# Mutating a minibinder against mouse group XIIB secretory phospholipase A2-like protein

An aspartate stands out in the largely hydrophobic site on our target, mouse group XIIB secretory phospholipase A2-like protein. In the starting model it meets a histidine and an arginine near the end of a 64-residue, two-helix minibinder. All structures and binding effects described here are computed, not measured.

Target sequence: QSDPSPKEEESYSDWGLRQLRGSFESVNSYVDSFMELLGGKNGVCQYRCRYGKAPMPRPGYKAQEPNGCSSYFLGIKVPGSMDLGIPAMTKCCNQLDVCYDTCGANKYRCDAKFRWCLHSICSDLKRTLGFVSNVEAACDSLADTVFNTVWTLGCRPFMNSQRAACICAEEEKEEL

Starting binder: GLSEEEKKKEILKKVIEEEIKKLIKIIKEAIEDPDMDPEEKLEIIALANFIIGINLIIYHIISR

In silico complex, binder last:
Amino acid sequence: QSDPSPKEEESYSDWGLRQLRGSFESVNSYVDSFMELLGGKNGVCQYRCRYGKAPMPRPGYKAQEPNGCSSYFLGIKVPGSMDLGIPAMTKCCNQLDVCYDTCGANKYRCDAKFRWCLHSICSDLKRTLGFVSNVEAACDSLADTVFNTVWTLGCRPFMNSQRAACICAEEEKEEL
Amino acid sequence: GLSEEEKKKEILKKVIEEEIKKLIKIIKEAIEDPDMDPEEKLEIIALANFIIGINLIIYHIISR
């Protein structure tokens, strides 16, 4: 019998929240610790051609298939009957990737839609599962932590996606 | 040859992996707990999956 038991009986809601509170705090902690270490923030993060000209979609461009911030990446398998959150997170992540891969996109609008997507998951979980108010607030806070991470660290990935998806017509014509 | 920033990203990736392992253990224990109320099982599993998703998103961004 394994009894590392974080819980005995009783207050089972409190037991579970106590276990997950540590995980909420861990994410916030490592994000805070690494924001300073991973570099400074960019200014305006928008892809533009020379002299501020708007780029055009690259003909024939095929974006890499979004991987939904893949749960398979670490060998994670959750039984389908118990997988209530990861498909929704995958959807949010795919939408963000598609937004970043759309030539001419505004990163901050992409990130705002992503934030809303994450908060909607928290709201849906509360509505579906009857969370107490403080659990939803913790969920929303963690969603904002992820949003801030994407906002702060996502410029280089965004610009790389834009460069692949876009062409600067005048620059290309000068070569041809 | 990893640069300082690459070394820091590798440390973060390992922290994230350890958090996900802990969350998977929480899910497994909830599934296997015969005394836990079914509604509380569902709540814990759903929240743990959400937090796993959060960790995977951060992993994704720092890996791009």
């Amino acid at each position: 019998q394994s009894d590392p038991s974080p819980k005995e009986e009783e207050s089972y809601s409190d037991w579970g929240l106590r276990q997950l509170r540590g995980s909420f705090e861990s994410v916030n902690s490592y994000v805070d610790s690494f924001m300073e270490l991973l570099g400074g923030k960019n200014g305006v993060c928008q892809y533009r051609c020379r002299y501020g000209k708007a780029p055009m979609p690259r003909p024939g461009y095929k974006a890499q298939e979004p991987n939904g911030c893949s749960s398979y990446f670490l060998g994670i398998k959750v039984p389908g009957s118990m997988d209530l959150g990861i498909p929704a997170m995958t959807k949010c992540c795919n939408q963000l990737d598609v937004c970043y891969d759309t030539c001419g996109a505004n990163k901050y609008r992409c990130d705002a839609k992503f934030r809303w997507c994450l908060h909607s998951i928290c709201s849906d979980l509360k509505r579906t599962l009857g969370f107490v108010s403080n659990v939803e607030a913790a969920c929303d806070s963690l969603a904002d932590t992820v949003f801030n991470t994407v906002w702060t660290l996502g410029c280089r990935p965004f610009m790389n996606s834009q460069r692949a998806a876009c062409i600067c017509a005048e620059e290309e014509k000068e070569e041809l | 040859g990893l640069s300082e920033e690459e070394k820091k990203k590798e440390i973060l990736k390992k922290v994230i992996e350890e958090e996900i392992k802990k969350l998977i253990k929480i899910i497994k224990e909830a599934i296997e707990d015969p005394d836990m109320d079914p509604e509380e099982k569902l709540e814990i599993i759903a929240l743990a999956n959400f937090i796993i998703g959060i960790n995977l998103i951060i992993y994704h961004i720092i890996s791009r």

That aspartate is the target's Asp97. Each round mutates the working design, meaning the best binder so far, and is compared with it.

## Round 1: glutamate 43 to lysine

The modelled interaction gets stronger, and Lys43 joins the working design. On the binder's second helix, Glu43 rests against the target's Phe131. Lysine keeps that contact and also reaches target Leu129, so its longer hydrocarbon stem may suit this oily patch better.

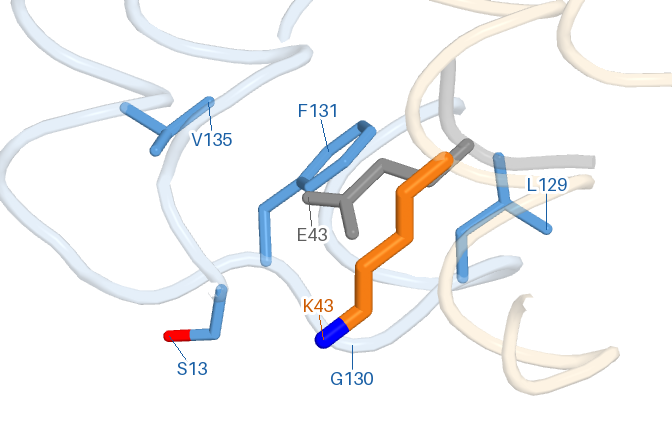
Glutamate 43 (gray) to lysine (orange), with target residues in blue, including Leu129 and Phe131. These views use one predicted model apiece and draw its polar contacts as dashes; some don't hold up in repeat predictions, and the text doesn't count them.

## Round 2: asparagine 49 to isoleucine, phenylalanine 50 to aspartate, isoleucine 51 to phenylalanine

These mutations make the modelled interaction far weaker and are discarded. Beforehand, in the second helix, Asn49 hydrogen-bonds to the backbone of target Leu84, Phe50 nestles among target residues including Met89, Ile121 and Leu125, and Ile51 meets target Leu20 and Phe24.

The mutant cannot be placed reliably on the target. Burying aspartate's charge in a hydrophobic pocket is a likely cause, though the other mutations may contribute.

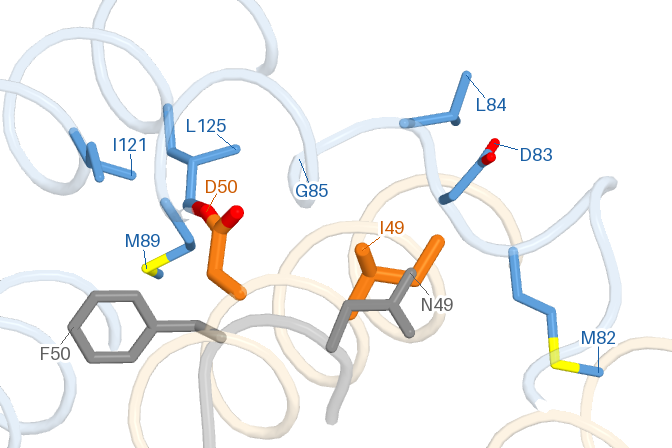
Phenylalanine 50 to aspartate and asparagine 49 to isoleucine, with target Leu84, Met89, Ile121 and Leu125.

## Round 3: lysine 8 to tyrosine, asparagine 49 to methionine

The pair weakens the modelled interaction and is dropped. On the first helix, Tyr8 touches target Leu37 just as lysine does. Met49 gives up the backbone hydrogen bond and lies against target Val78, Asp83 and Ile86. These contacts do not reveal which mutation is responsible.

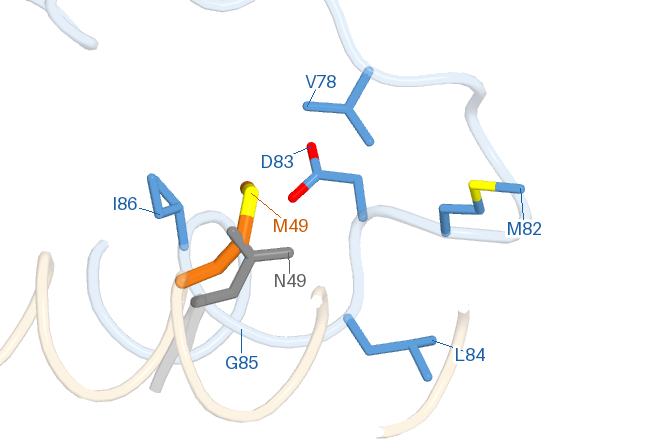
Asparagine 49 to methionine, with target Val78, Asp83, Leu84 and Ile86.

## Round 4: leucine 12 to isoleucine, leucine 42 to glutamate

Predicted binding gets weaker, so both leucines stay. On the first helix, Ile12 retains target Phe34 and adds Tyr30, while position 42 on the second only grazes target Leu129 before and after. The contacts offer no clear explanation, although isoleucine, which branches near the backbone, generally suits helices less well than leucine.

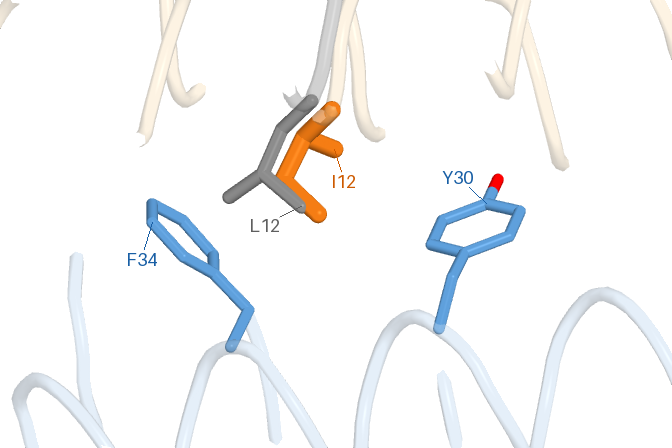
Leucine 12 to isoleucine, with target Tyr30 and Phe34.

## Round 5: isoleucine 62 to tryptophan

The result is a weaker modelled interaction, and Ile62 remains. Near the end of the second helix, it has no lasting contact with the target, whereas tryptophan reaches target Phe34 and Leu38. Meanwhile, binder Glu19 loses its hydrogen bond to target Ser26. The bulky ring may disturb the first helix, which already uses this surface.

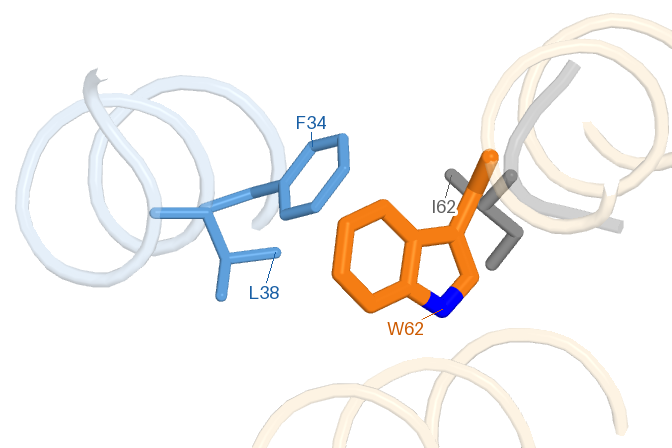
Isoleucine 62 to tryptophan, with target Phe34 and Leu38.

## Round 6: histidine 60 to valine

With valine the modelled interaction weakens, so histidine is retained. From the second helix, His60 lies against target Cys69 and Cys93 and hydrogen-bonds to Asp97. Valine touches target Tyr72 instead, and the binder shifts position. This suggests that histidine's polar ring anchors the helix in a way a short hydrocarbon cannot.

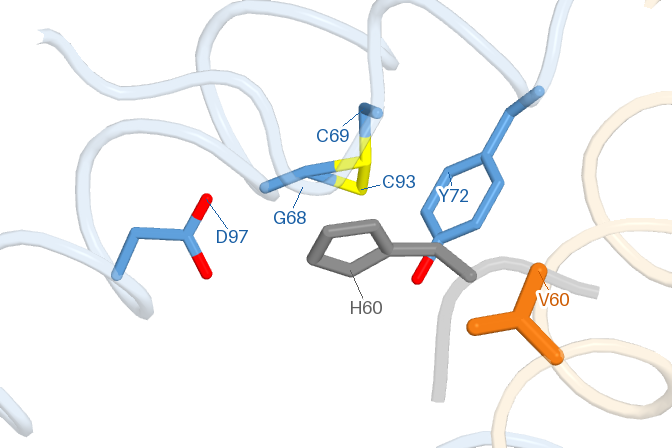
Histidine 60 to valine, with target Cys69, Tyr72, Cys93 and Asp97.

## Round 7: leucine 12 to isoleucine, isoleucine 24 to glutamate, isoleucine 61 to phenylalanine

Together these weaken the predicted interaction, and none is kept. Binder position 12 still meets target Phe34, but position 24, also on the first helix, loosens its hold on target Ile76. On the second helix, Ile61 touches target Val150, while Phe61 extends to Leu96, Tyr100, Leu153 and their neighbors. A broader footprint at one position does not guarantee a better design.

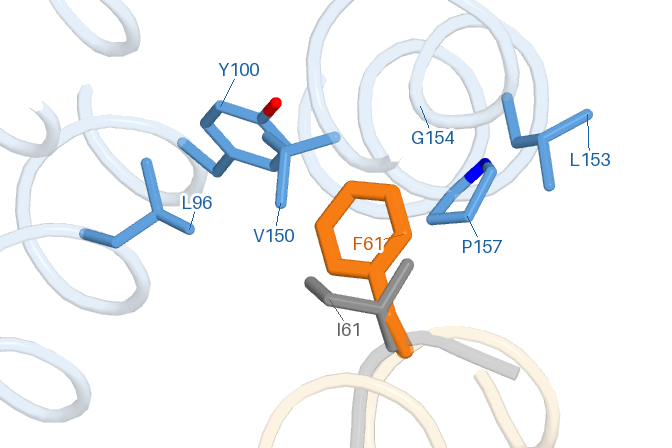
Isoleucine 61 to phenylalanine, with target Leu96, Tyr100, Val150 and Leu153.

## Round 8: isoleucine 24 to glutamate, asparagine 49 to leucine, leucine 56 to glutamine

Together these strengthen the modelled interaction, and all enter the working design. Glu24 keeps isoleucine's contact with target Ile76 and hydrogen-bonds to the backbone of Gly75. Leu49 exchanges asparagine's hydrogen bond for packing against target Val78 and Asp83, retaining Ile86. Gln56 trades contacts with target Ser71 and Leu74 for a bond to the backbone of Tyr72.

This target loop offers both oily side chains and free backbone groups, which may explain why the mixture suits it. No single mutation can be credited.

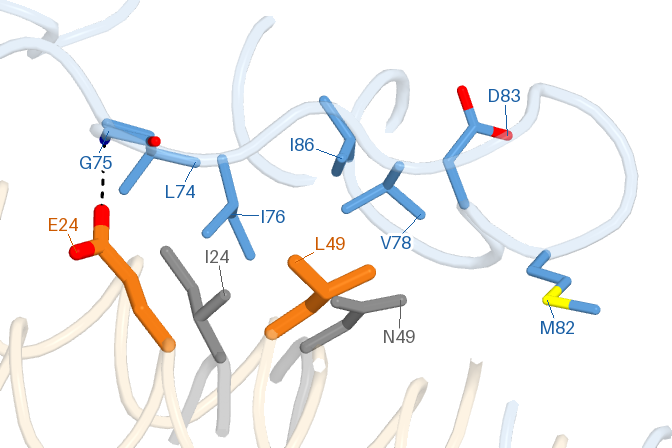
Asparagine 49 to leucine and isoleucine 24 to glutamate, with target Gly75, Ile76, Val78 and Ile86.

## Round 9: lysine 43 to glutamate, leucine 49 to isoleucine

The modelled interaction gets weaker, leaving the working design as it is. Glu43 keeps target Phe131 but loses Ser13 and Leu129, while Ile49 swaps target Asp83 for Phe73. Round 1 makes the loss of lysine a plausible cause, though isoleucine's share is unknown.

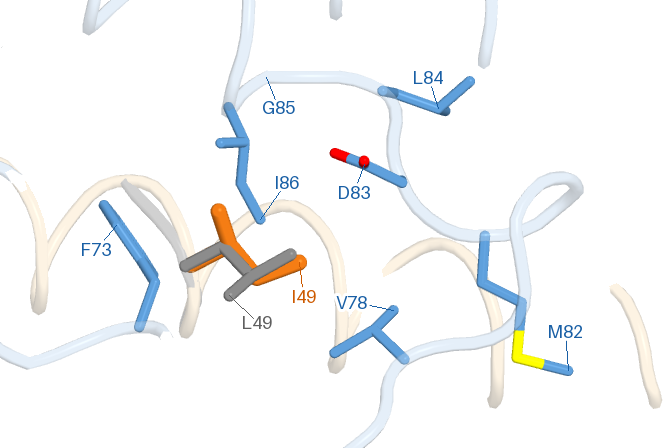
Leucine 49 to isoleucine, with target Phe73, Val78, Asp83 and Ile86.

## Round 10: isoleucine 27 to valine, leucine 49 to valine

Predicted binding is about the same, and neither valine is adopted. On the first helix, Ile27 presses on target Ile76, which Val27 merely brushes. Val49 keeps target Ile86 but lets go of Val78 and Asp83. A new hydrogen bond from binder Glu24 to target Tyr72 may offset the lighter packing.

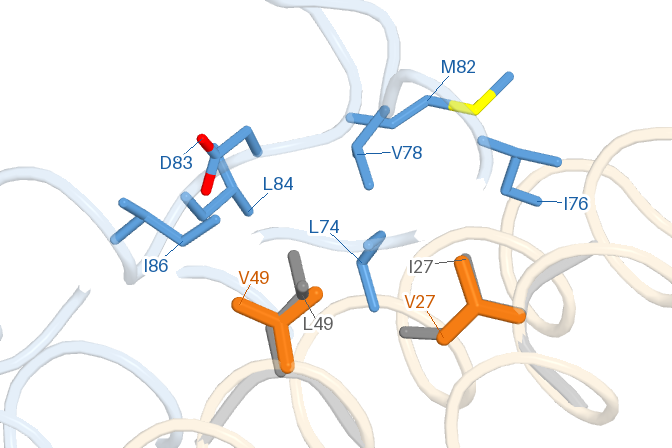
Leucine 49 to valine and isoleucine 27 to valine, with target Ile76, Val78 and Ile86.

## Round 11: valine 15 to leucine

Leucine weakens the modelled interaction, so Val15 stays. Either side chain meets target Tyr30, but contacts change along the first helix, and binder Glu5 loses its salt bridge to target Arg156. The larger residue may nudge the helix into a poorer fit.

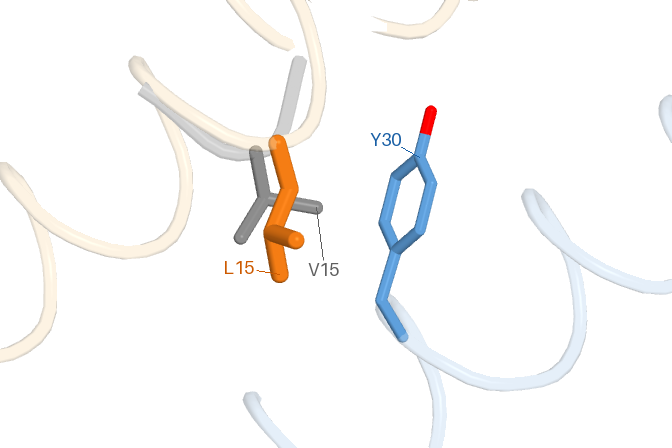
Valine 15 to leucine, with target Tyr30.

## Round 12: methionine 36 to leucine, isoleucine 61 to phenylalanine, arginine 64 to glutamine

The modelled interaction holds roughly steady, and the set is not carried forward. Position 36, in the binder's connecting loop, has little target contact either way. Phe61 adds target Gly154 to Val150 and Leu153. At the binder's tip, Gln64 loses arginine's salt bridges to target Asp97 and Asp101 and its hydrogen bond to Ser161. Either those bonds contribute little, or the other mutations compensate.

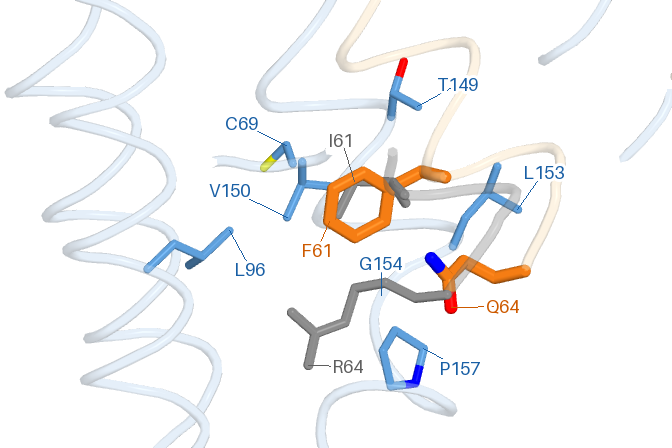
Isoleucine 61 to phenylalanine and arginine 64 to glutamine, with target Val150, Leu153, Gly154 and Pro157.

## Round 13: leucine 42 to glutamate

Predicted binding hardly changes, and Leu42 remains. Leucine touches target Met82, whereas glutamate leans on target Leu129, perhaps leaving its charge in water. This tolerance casts suspicion on Ile12 in round 4, although the working design has since changed.

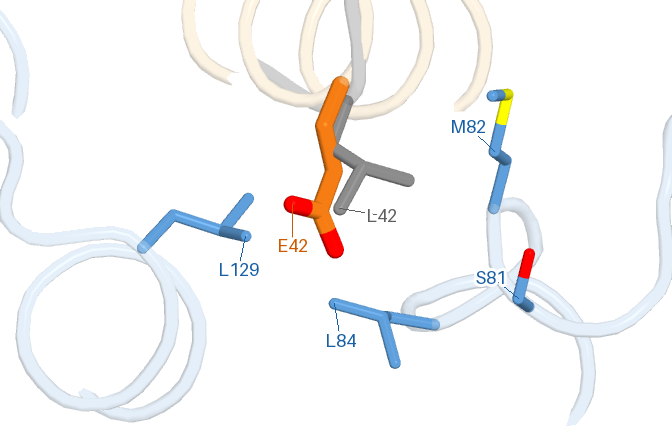
Leucine 42 to glutamate, with target Met82 and Leu129.

## Round 14: methionine 36 to leucine, isoleucine 54 to alanine

The modelled interaction grows stronger, and both mutations are kept. Neither residue at binder position 36 settles against the target. On the second helix, Ile54 touches target Leu142 and Val146, while alanine retains only Leu142, which binder Phe50 now reaches too. Small, helix-favoring alanine may let its neighbors seat better, but Leu36 could also contribute.

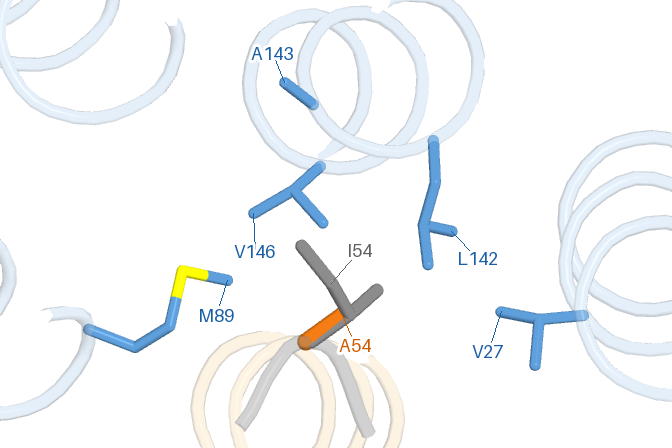
Isoleucine 54 to alanine, with target Met89, Leu142 and Val146.

## The final design

The best design is that of round 14, carrying Glu24, Leu36, Lys43, Leu49, Ala54 and Gln56. Its modelled interaction is far stronger than the starting binder's, and its interface is predicted with confidence.

Final binder: GLSEEEKKKEILKKVIEEEIKKLEKIIKEAIEDPDLDPEEKLKIIALALFIIGANQIIYHIISR

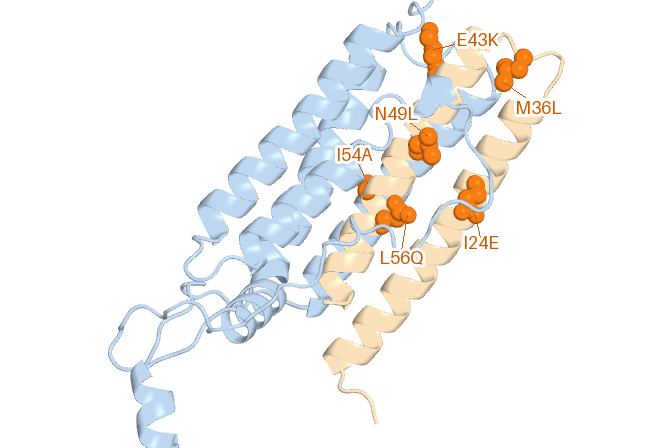
The final complex, with the target pale blue, the binder pale orange and the mutated side chains as orange spheres.

## What this target wants from a binder

The predictions favor a hydrophobic face on the binder's second helix, with Phe50 in the target pocket around Met89, Ile121 and Leu125, supported by binder Leu47, Ile51, Ile57 and Ile61. They prefer histidine to valine at binder position 60, opposite target Asp97, and lysine to glutamate at 43, beside target Leu129 and Phe131.

Other preferences appear only in combination: binder Glu24, Leu49 and Gln56 along the target's loop, and a small alanine at 54 paired with Leu36. Position 42 tolerates a negative charge, and Arg64 is replaceable in at least one combination.

The predictions argue against extra bulk in the form of leucine at binder position 15 or tryptophan at 62. Above all, they discourage disrupting positions 49 to 51 together, where the likeliest hazard is a charge in place of Phe50.